Mutating a minibinder against a death domain-containing protein

The target is a death domain-containing protein from Caenogastropoda, possibly just one domain of it.

Target sequence: MSDEGPKSKEVETLSRASLVHLSRGLGKEPDSLTFPMLLNMPCLRIINFIYDTDDAGLLNDESGDIRTTVVEKCLVKWRELTAGVKPKEQMKTLERALREMGKNELADTLMERFMNNQEITPEVFP

Starting binder sequence: MSKLEKLEEILEKVEEILEEAADHNFSKKEIREFVNKGNEIQKKFQKVKDDDDDDDDDKEEIKEIIKQIDLLLDQLYEQILIYLIKQAEDDD

Predicted complex (target, then binder):
Amino acid sequence: MSDEGPKSKEVETLSRASLVHLSRGLGKEPDSLTFPMLLNMPCLRIINFIYDTDDAGLLNDESGDIRTTVVEKCLVKWRELTAGVKPKEQMKTLERALREMGKNELADTLMERFMNNQEITPEVFP
Amino acid sequence: MSKLEKLEEILEKVEEILEEAADHNFSKKEIREFVNKGNEIQKKFQKVKDDDDDDDDDKEEIKEIIKQIDLLLDQLYEQILIYLIKQAEDDD
Repeated sequence: MSDEGPKSKEVETLSRASLVHLSRGLGKEPDSLTFPMLLNMPCLRIINFIYDTDDAGLLNDESGDIRTTVVEKCLVKWRELTAGVKPKEQMKTLERALREMGKNELADTLMERFMNNQEITPEVFP
Repeated sequence: MSKLEKLEEILEKVEEILEEAADHNFSKKEIREFVNKGNEIQKKFQKVKDDDDDDDDDKEEIKEIIKQIDLLLDQLYEQILIYLIKQAEDDD
């Protein structure tokens, strides 16, 4: 077995589309920005994404659209920063973060999709 | 000024900003001011860290004070982020 394994861009569960769907499902939650914090994204980077998305920060985020966009930016960046990490370890990091947020069913589904090399699609979110 | 002395000034400024943040009942406008202060200090800190003009006798002290500054800046940004998240919750 090679020590690299398949690259993350070849894993459907880590595809850009999967990360977008994950961010949309999580971004509507009041605590959605906890997710990038649990991925060890530096708080400064999250703050910068917030102000890059809207100059007023989160003052005008009644719809959750700003938070959703920020989570997406964080997930895309996180995948870039972890491109050298084996996909299995990337997925374990996502699983742990979801479980720490109390989203155990979503974490189970995420890992099942990874085991079958399937995308995250909108139907995994209630 | 030596690299160590510059870092000590930065440490003092970060401690002042943290203390100032702790004394505030954060208003929505004040959060942005603390982001700006943190970013200005982060820029100065990065310039000083990239300076290769340190004394060999100071290397261990420089490592320690860099760790302290990193920790305090992380605490500042975490506090700021928590208050930003509270803004969003109040608007829901």

All structures and outcomes here are computed predictions, and none has been checked by experiment.

1. In the starting binder, the first reference for comparison, Ala88 on helix 3 rests against the target's Leu58 and Arg67. With A88I, is binding tightened or loosened? Prediction: Tightened, by the look of the model. Ile88 reaches target Ile50, Leu59, Asp61 and Arg67, probably filling space that alanine leaves empty. Binder Lys28 gains contact with target Leu58, and binder Leu84 with target Ile50, while binder Arg32 loses its salt bridge to target Asp55. This design becomes the reference.

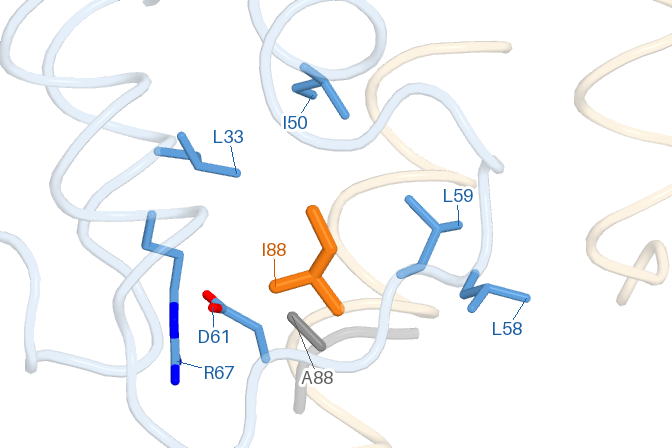
A88I, with the old side chain in gray, the new one in orange, and target residues including Ile50, Leu59, Asp61 and Arg67 in blue. Dashes in these pictures mark polar contacts in a single prediction; the discussion ignores those that don't recur across predictions.

2. Binder Tyr77, on helix 3, lies against target Cys43, Leu44 and Ile47. How would Y77L change engagement with the target? Prediction: It weakens the modelled engagement. Leu77 keeps only Leu44, and binder Gln87 parts from target Leu59. A broad aromatic ring may suit this nonpolar patch better than leucine does. Tyr77 stays.

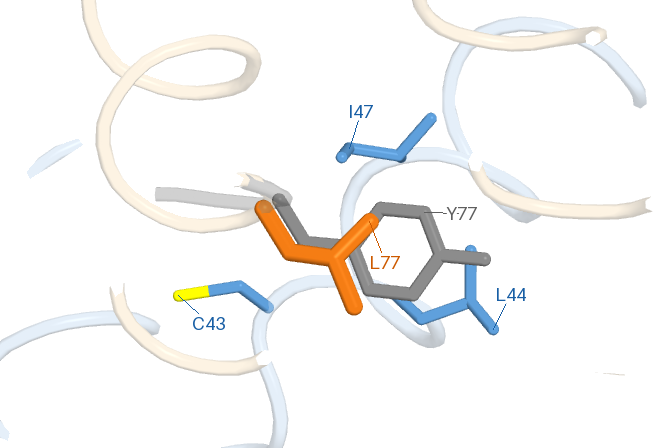
Y77L beside target Cys43, Leu44 and Ile47.

3. Binder Lys28, on helix 2, touches target Leu58 and Leu59 and hydrogen-bonds to the Leu58 backbone. Should K28Y go into the affinity-maturation round? Prediction: No; it is expected to undermine binding. Tyr28 meets target Tyr51 and Leu59 and hydrogen-bonds to Asp54, but leaves Leu58, and binder Leu84 loses target Leu59. The rigid ring may disturb neighboring packing more than its new contacts repay. Lys28 stays.

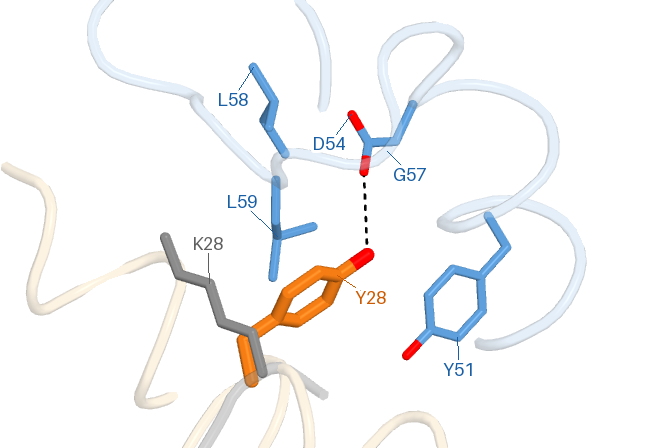
K28Y among target Tyr51, Asp54, Leu58 and Leu59.

4. Binder Arg32, on helix 2, leans on target Tyr51 and hydrogen-bonds to the backbone of target Asp55. Following R32K, how does the binder compare with the reference? Prediction: It binds comparably in the model. Lys32 keeps the Tyr51 contact without the hydrogen bond, suggesting that another long, positive side chain can serve. The reference is unchanged.

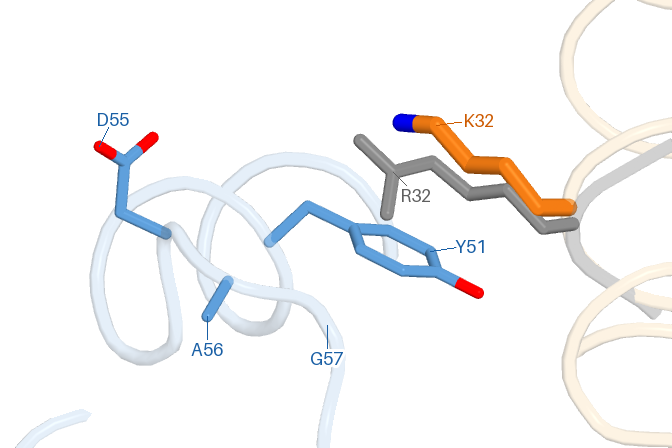
R32K near target Tyr51 and Asp55.

5. R32G removes that same arginine side chain, with its reach toward target Tyr51 and Asp55. What is the consequence for binding? Prediction: Decline. Gly32 only grazes Tyr51. Lost packing is a likely cause, and glycine may also make the helix less stable. The mutation is dropped.

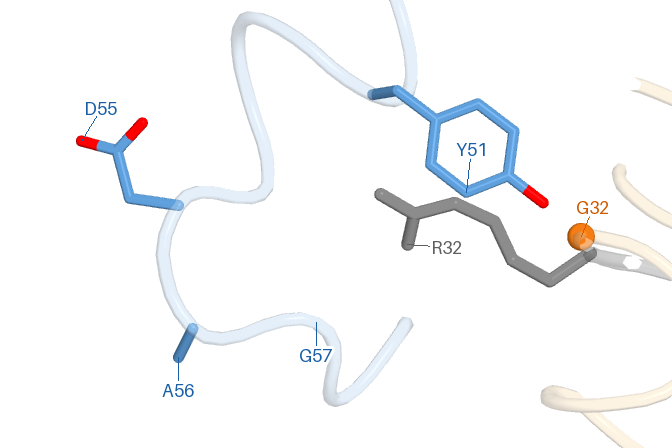
R32G near target Tyr51 and Asp55.

6. Binder Ile80, on helix 3, sits against target Ile47. If I order the I80M variant, will it bind better or worse than the reference? Prediction: Better; computed binding improves. Met80 hardly reaches Ile47, so its own contacts do not explain the gain. Elsewhere, binder Lys28 and Arg32 form backbone hydrogen bonds with target Tyr51, Arg32 regains its salt bridge to target Asp55, and Lys28 leaves target Leu58 and Leu59. Flexible methionine may let the helices settle differently on the target. The reference now carries A88I and I80M.

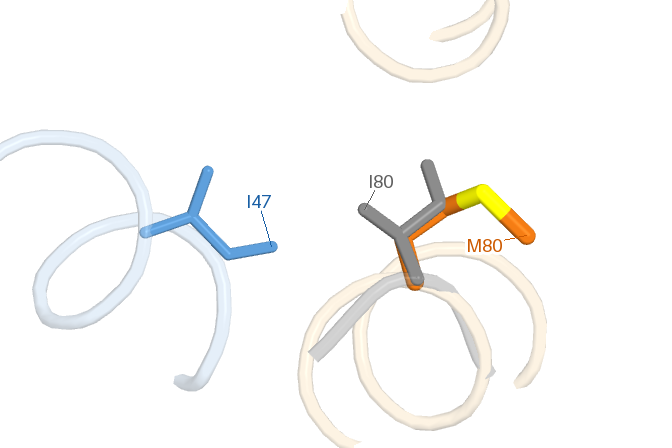
I80M beside target Ile47.

7. Binder Met80 makes only glancing contact with target Ile47. With M80W, is binding tightened or loosened? Prediction: Loosened, going by the model. Trp80 touches Ile47 just as lightly. Binder Lys28 and Arg32 lose their backbone hydrogen bonds with target Tyr51, although Lys28 returns to target Leu58 and Leu59 and binder Val35 meets Tyr51. The bulky ring may undo the arrangement that methionine allows. Met80 stays.

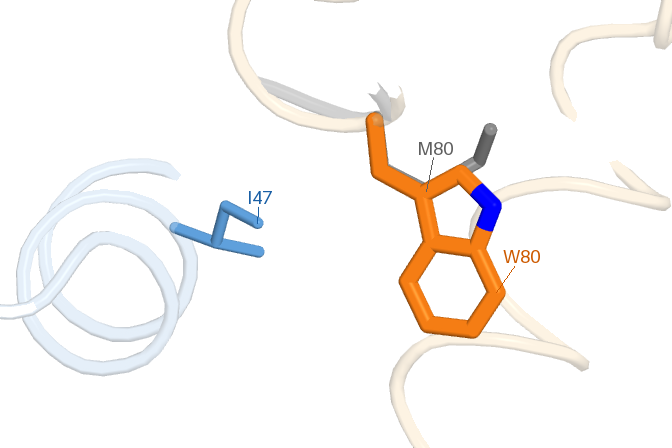
M80W beside target Ile47.

8. Binder Leu81, on helix 3, nestles among target Met37, Cys43, Ile46 and Ile47. How would L81W change engagement? Prediction: It greatly weakens the expected engagement. The model finds no reliable placement for this variant, so its contacts cannot be described. Tryptophan is plausibly too large for this hydrophobic pocket. Leu81 stays.

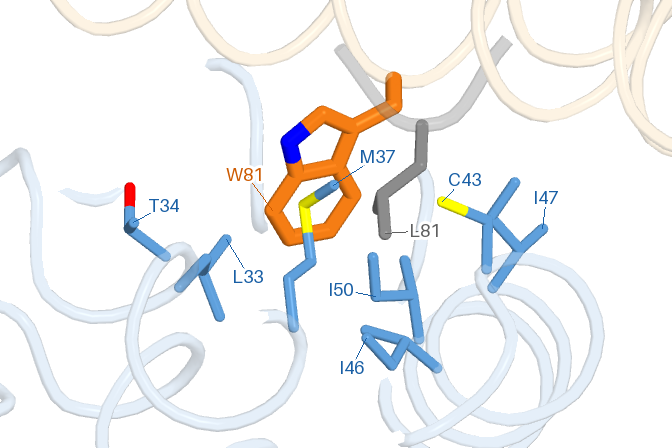
L81W with target residues including Met37, Cys43, Ile46 and Ile47.

9. Binder Asp74, on helix 3, has no lasting contact with the target. Should D74E go into the affinity-maturation round? Prediction: Optional; modelled binding seems unaffected. The longer Glu74 keeps the negative charge and just brushes target Cys43, probably too lightly to matter. It is not carried forward.

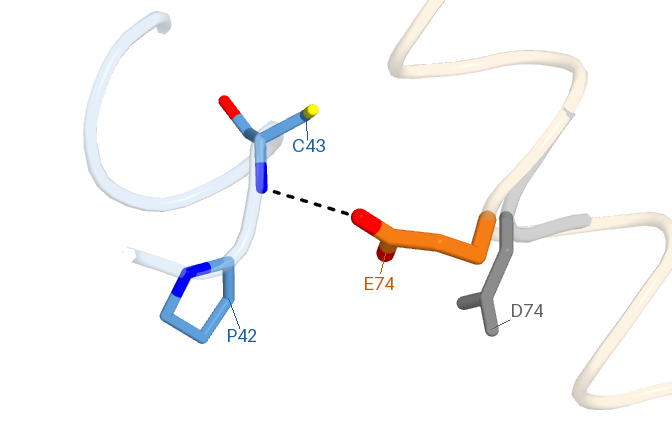
D74E near target Pro42 and Cys43.

10. Binder Glu64, also on helix 3, lies away from the target. Following E64A, how does the binder compare with the reference? Prediction: It is expected to bind comparably. Ala64 is also out of reach, so the lost charge presumably matters little at the interface. The reference stands.

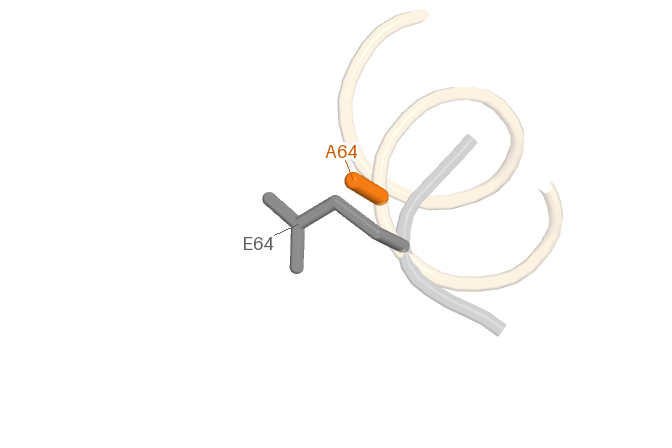
E64A, with no target residue close enough to draw.

11. Binder Lys43, on helix 2, has no regular partner on the target. What verdict describes the effect of K43N on binding? Prediction: None. The shorter, neutral Asn43 finds no partner either, which likely explains the result. Lys43 stays.

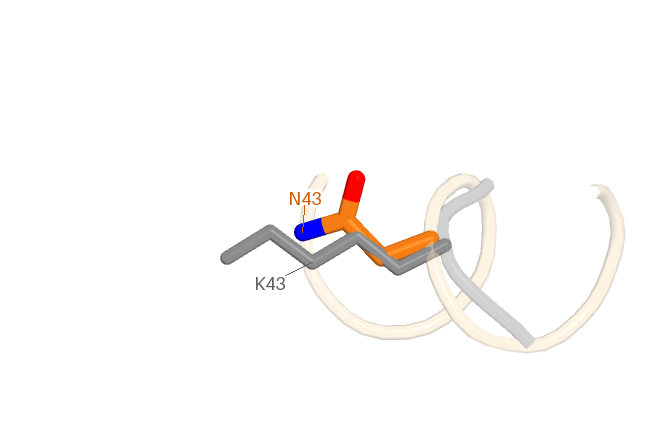
K43N, with no target residue near enough to show.

12. Binder Glu5, on helix 1, sits outside the interface. If I order E5D, will it bind better or worse than the reference? Prediction: Neither; computed binding is about the same. Asp5 keeps the charge and remains clear of the target, so the shortening probably goes unfelt there. This step leaves the reference as it is.

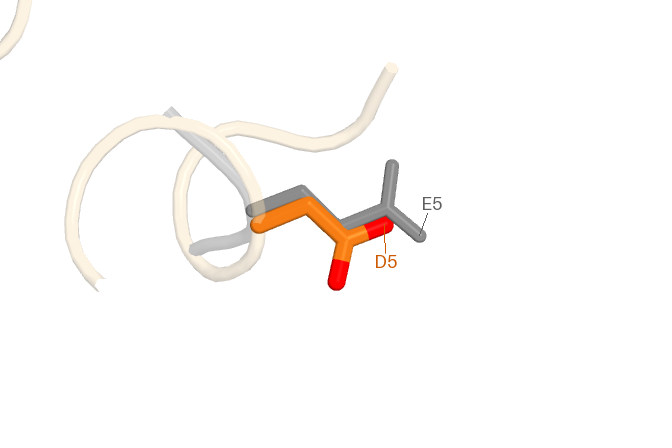
E5D, with no target residue within drawing range.

13. In the reference, binder Lys28 makes a backbone hydrogen bond with target Tyr51. With K28N, is binding tightened or loosened? Prediction: Seemingly neither. Binder Asn28, Leu84 and Gln87 all pick up target Leu59, and binder Tyr77 picks up target Ile47. Binder Arg32 loses its backbone hydrogen bond with target Tyr51 and its salt bridge to target Asp55. The gains and losses may cancel, and Lys28 is retained.

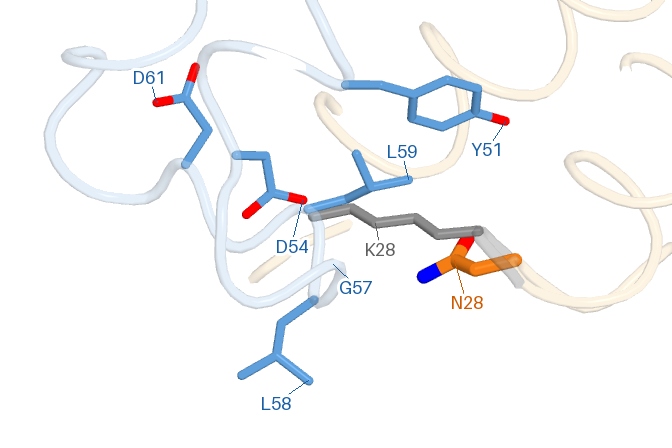
K28N among target Tyr51, Asp54, Leu58 and Leu59.

14. Binder Ile31, on helix 2, only skims target Tyr51. How would I31L change engagement? Prediction: It weakens engagement in the model. Leu31 skims Tyr51 too, but binder Lys28 and Arg32 lose their backbone hydrogen bonds with it. Arg32 also loses the salt bridge to target Asp55, and Lys28 shifts to target Leu58 and Leu59. Different branching may reseat helix 2, though similar losses are tolerated in step 13, so the contacts are not a full explanation. Ile31 stays.

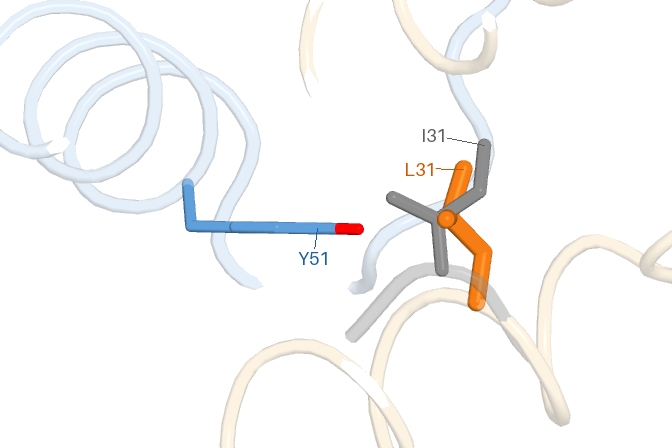
I31L beside target Tyr51.

15. Binder Asp70, on helix 3, makes no consistent contact with the target. Should D70E go into the affinity-maturation round? Prediction: Optional; binding is expected to be unaffected. Glu70 has the same charge, and its extra length apparently still falls short of the target. The mutation is not kept.

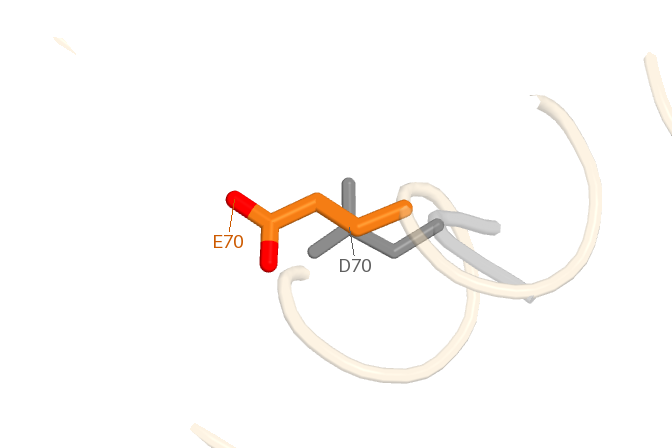
D70E, with no target residue close enough to appear.

16. Binder Leu81 occupies the pocket lined by target Met37, Cys43, Ile46 and Ile47. Following L81Y, how does the binder compare with the reference? Prediction: It binds worse in the model. Tyr81 keeps those neighbors, adds target Ile50 and hydrogen-bonds to the backbone of target Leu33. Taken with L81W, this suggests that a large aromatic ring strains the pocket even when it makes more contacts. Leu81 stays.

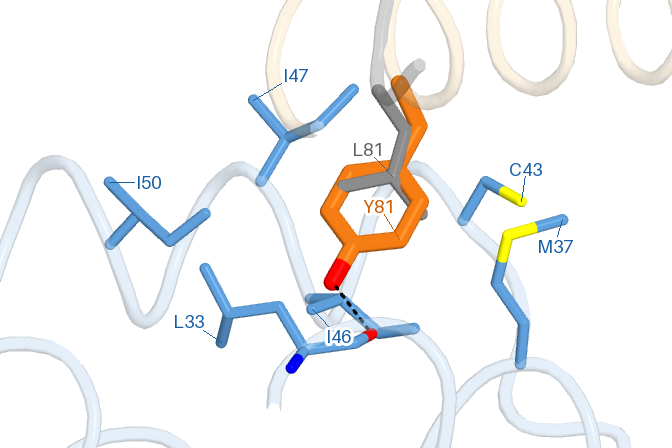
L81Y among target Leu33, Met37, Cys43, Ile46, Ile47 and Ile50.

17. Binder Arg32 now lies against target Tyr51, shares a backbone hydrogen bond with it, and forms a salt bridge with target Asp55. What does R32H mean for binding? Prediction: Decline, and a steep one. His32 keeps only the packing against Tyr51. Binder Lys28 loses its bond to Tyr51 and binder Asp92 its salt bridge to target Arg67, while binder Ile88 gains target Asp61. Shorter and mostly uncharged, histidine probably cannot stand in for a long, positive side chain. Arg32 stays.

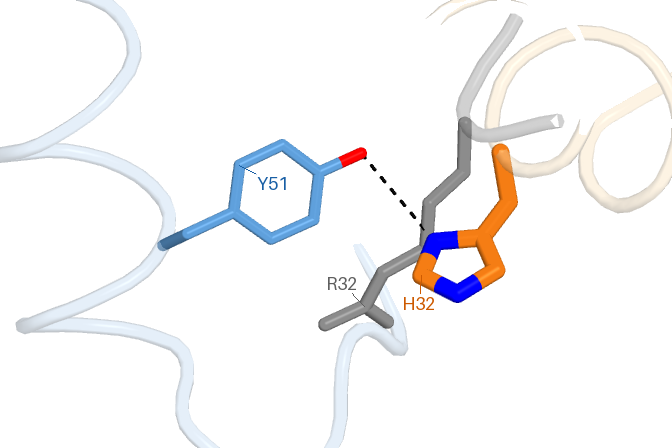
R32H beside target Tyr51, with the old binder laid onto the new pose.

18. With Met80 in place, binder Tyr77 rests on target Leu44 alone. If I order Y77L in this background, will it bind better or worse than the reference? Prediction: Much worse; computed binding drops sharply. Leu77 touches target Leu44 and Ile47, so local contacts do not explain the drop. Binder Lys28 and Arg32 lose their backbone hydrogen bonds with target Tyr51. Lys28 moves to target Leu58 and Leu59, and Arg32 trades its salt bridge with target Asp55 for a hydrogen bond to that residue's backbone. The tyrosine ring may help set how the whole binder sits, and it stays.

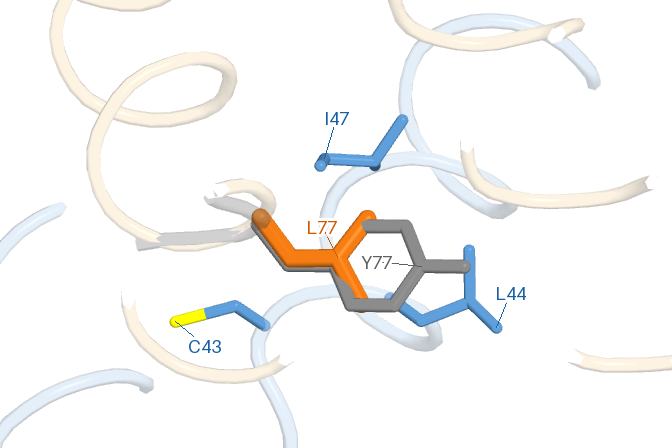
Y77L in the Met80 background, beside target Cys43, Leu44 and Ile47.

The best design overall carries A88I and I80M. It is predicted to bind far better than the starting binder, and its interface is modelled with confidence.

Final binder sequence: MSKLEKLEEILEKVEEILEEAADHNFSKKEIREFVNKGNEIQKKFQKVKDDDDDDDDDKEEIKEIIKQIDLLLDQLYEQMLIYLIKQIEDDD

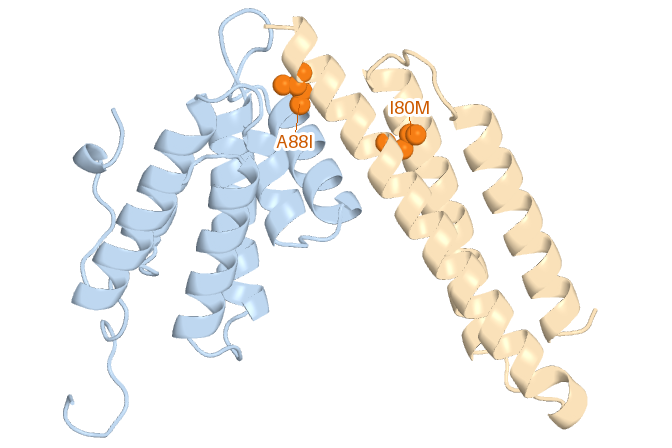
The final complex, with the target in pale blue, the binder in pale orange, and the side chains that differ from the start as orange spheres.

What does this target want from a binder? The predictions favor a largely hydrophobic face on helix 3, with side chains sized to their sites. Binder Leu81 fits among target Met37, Cys43, Ile46 and Ile47, and binder Tyr77 covers target Leu44. Isoleucine is preferred to alanine at binder position 88, where it finally meets target Ile50, Ile66 and Arg67, and flexible methionine is preferred at 80. On helix 2, the predictions favor isoleucine at 31 and a long, positive side chain at 32, facing target Tyr51 and Asp55, while 28 accepts lysine or asparagine. Binder Val35, Glu78, Leu84, Ile85 and Asp92 also contact the target, but no step tests them.

The predictions argue against large aromatic rings at binder positions 28, 80 and 81, leucine at 31 or 77, and glycine or histidine at 32. The mutations at 5, 43, 64, 70 and 74, at or beyond the edge of the interface, bring no predicted gain.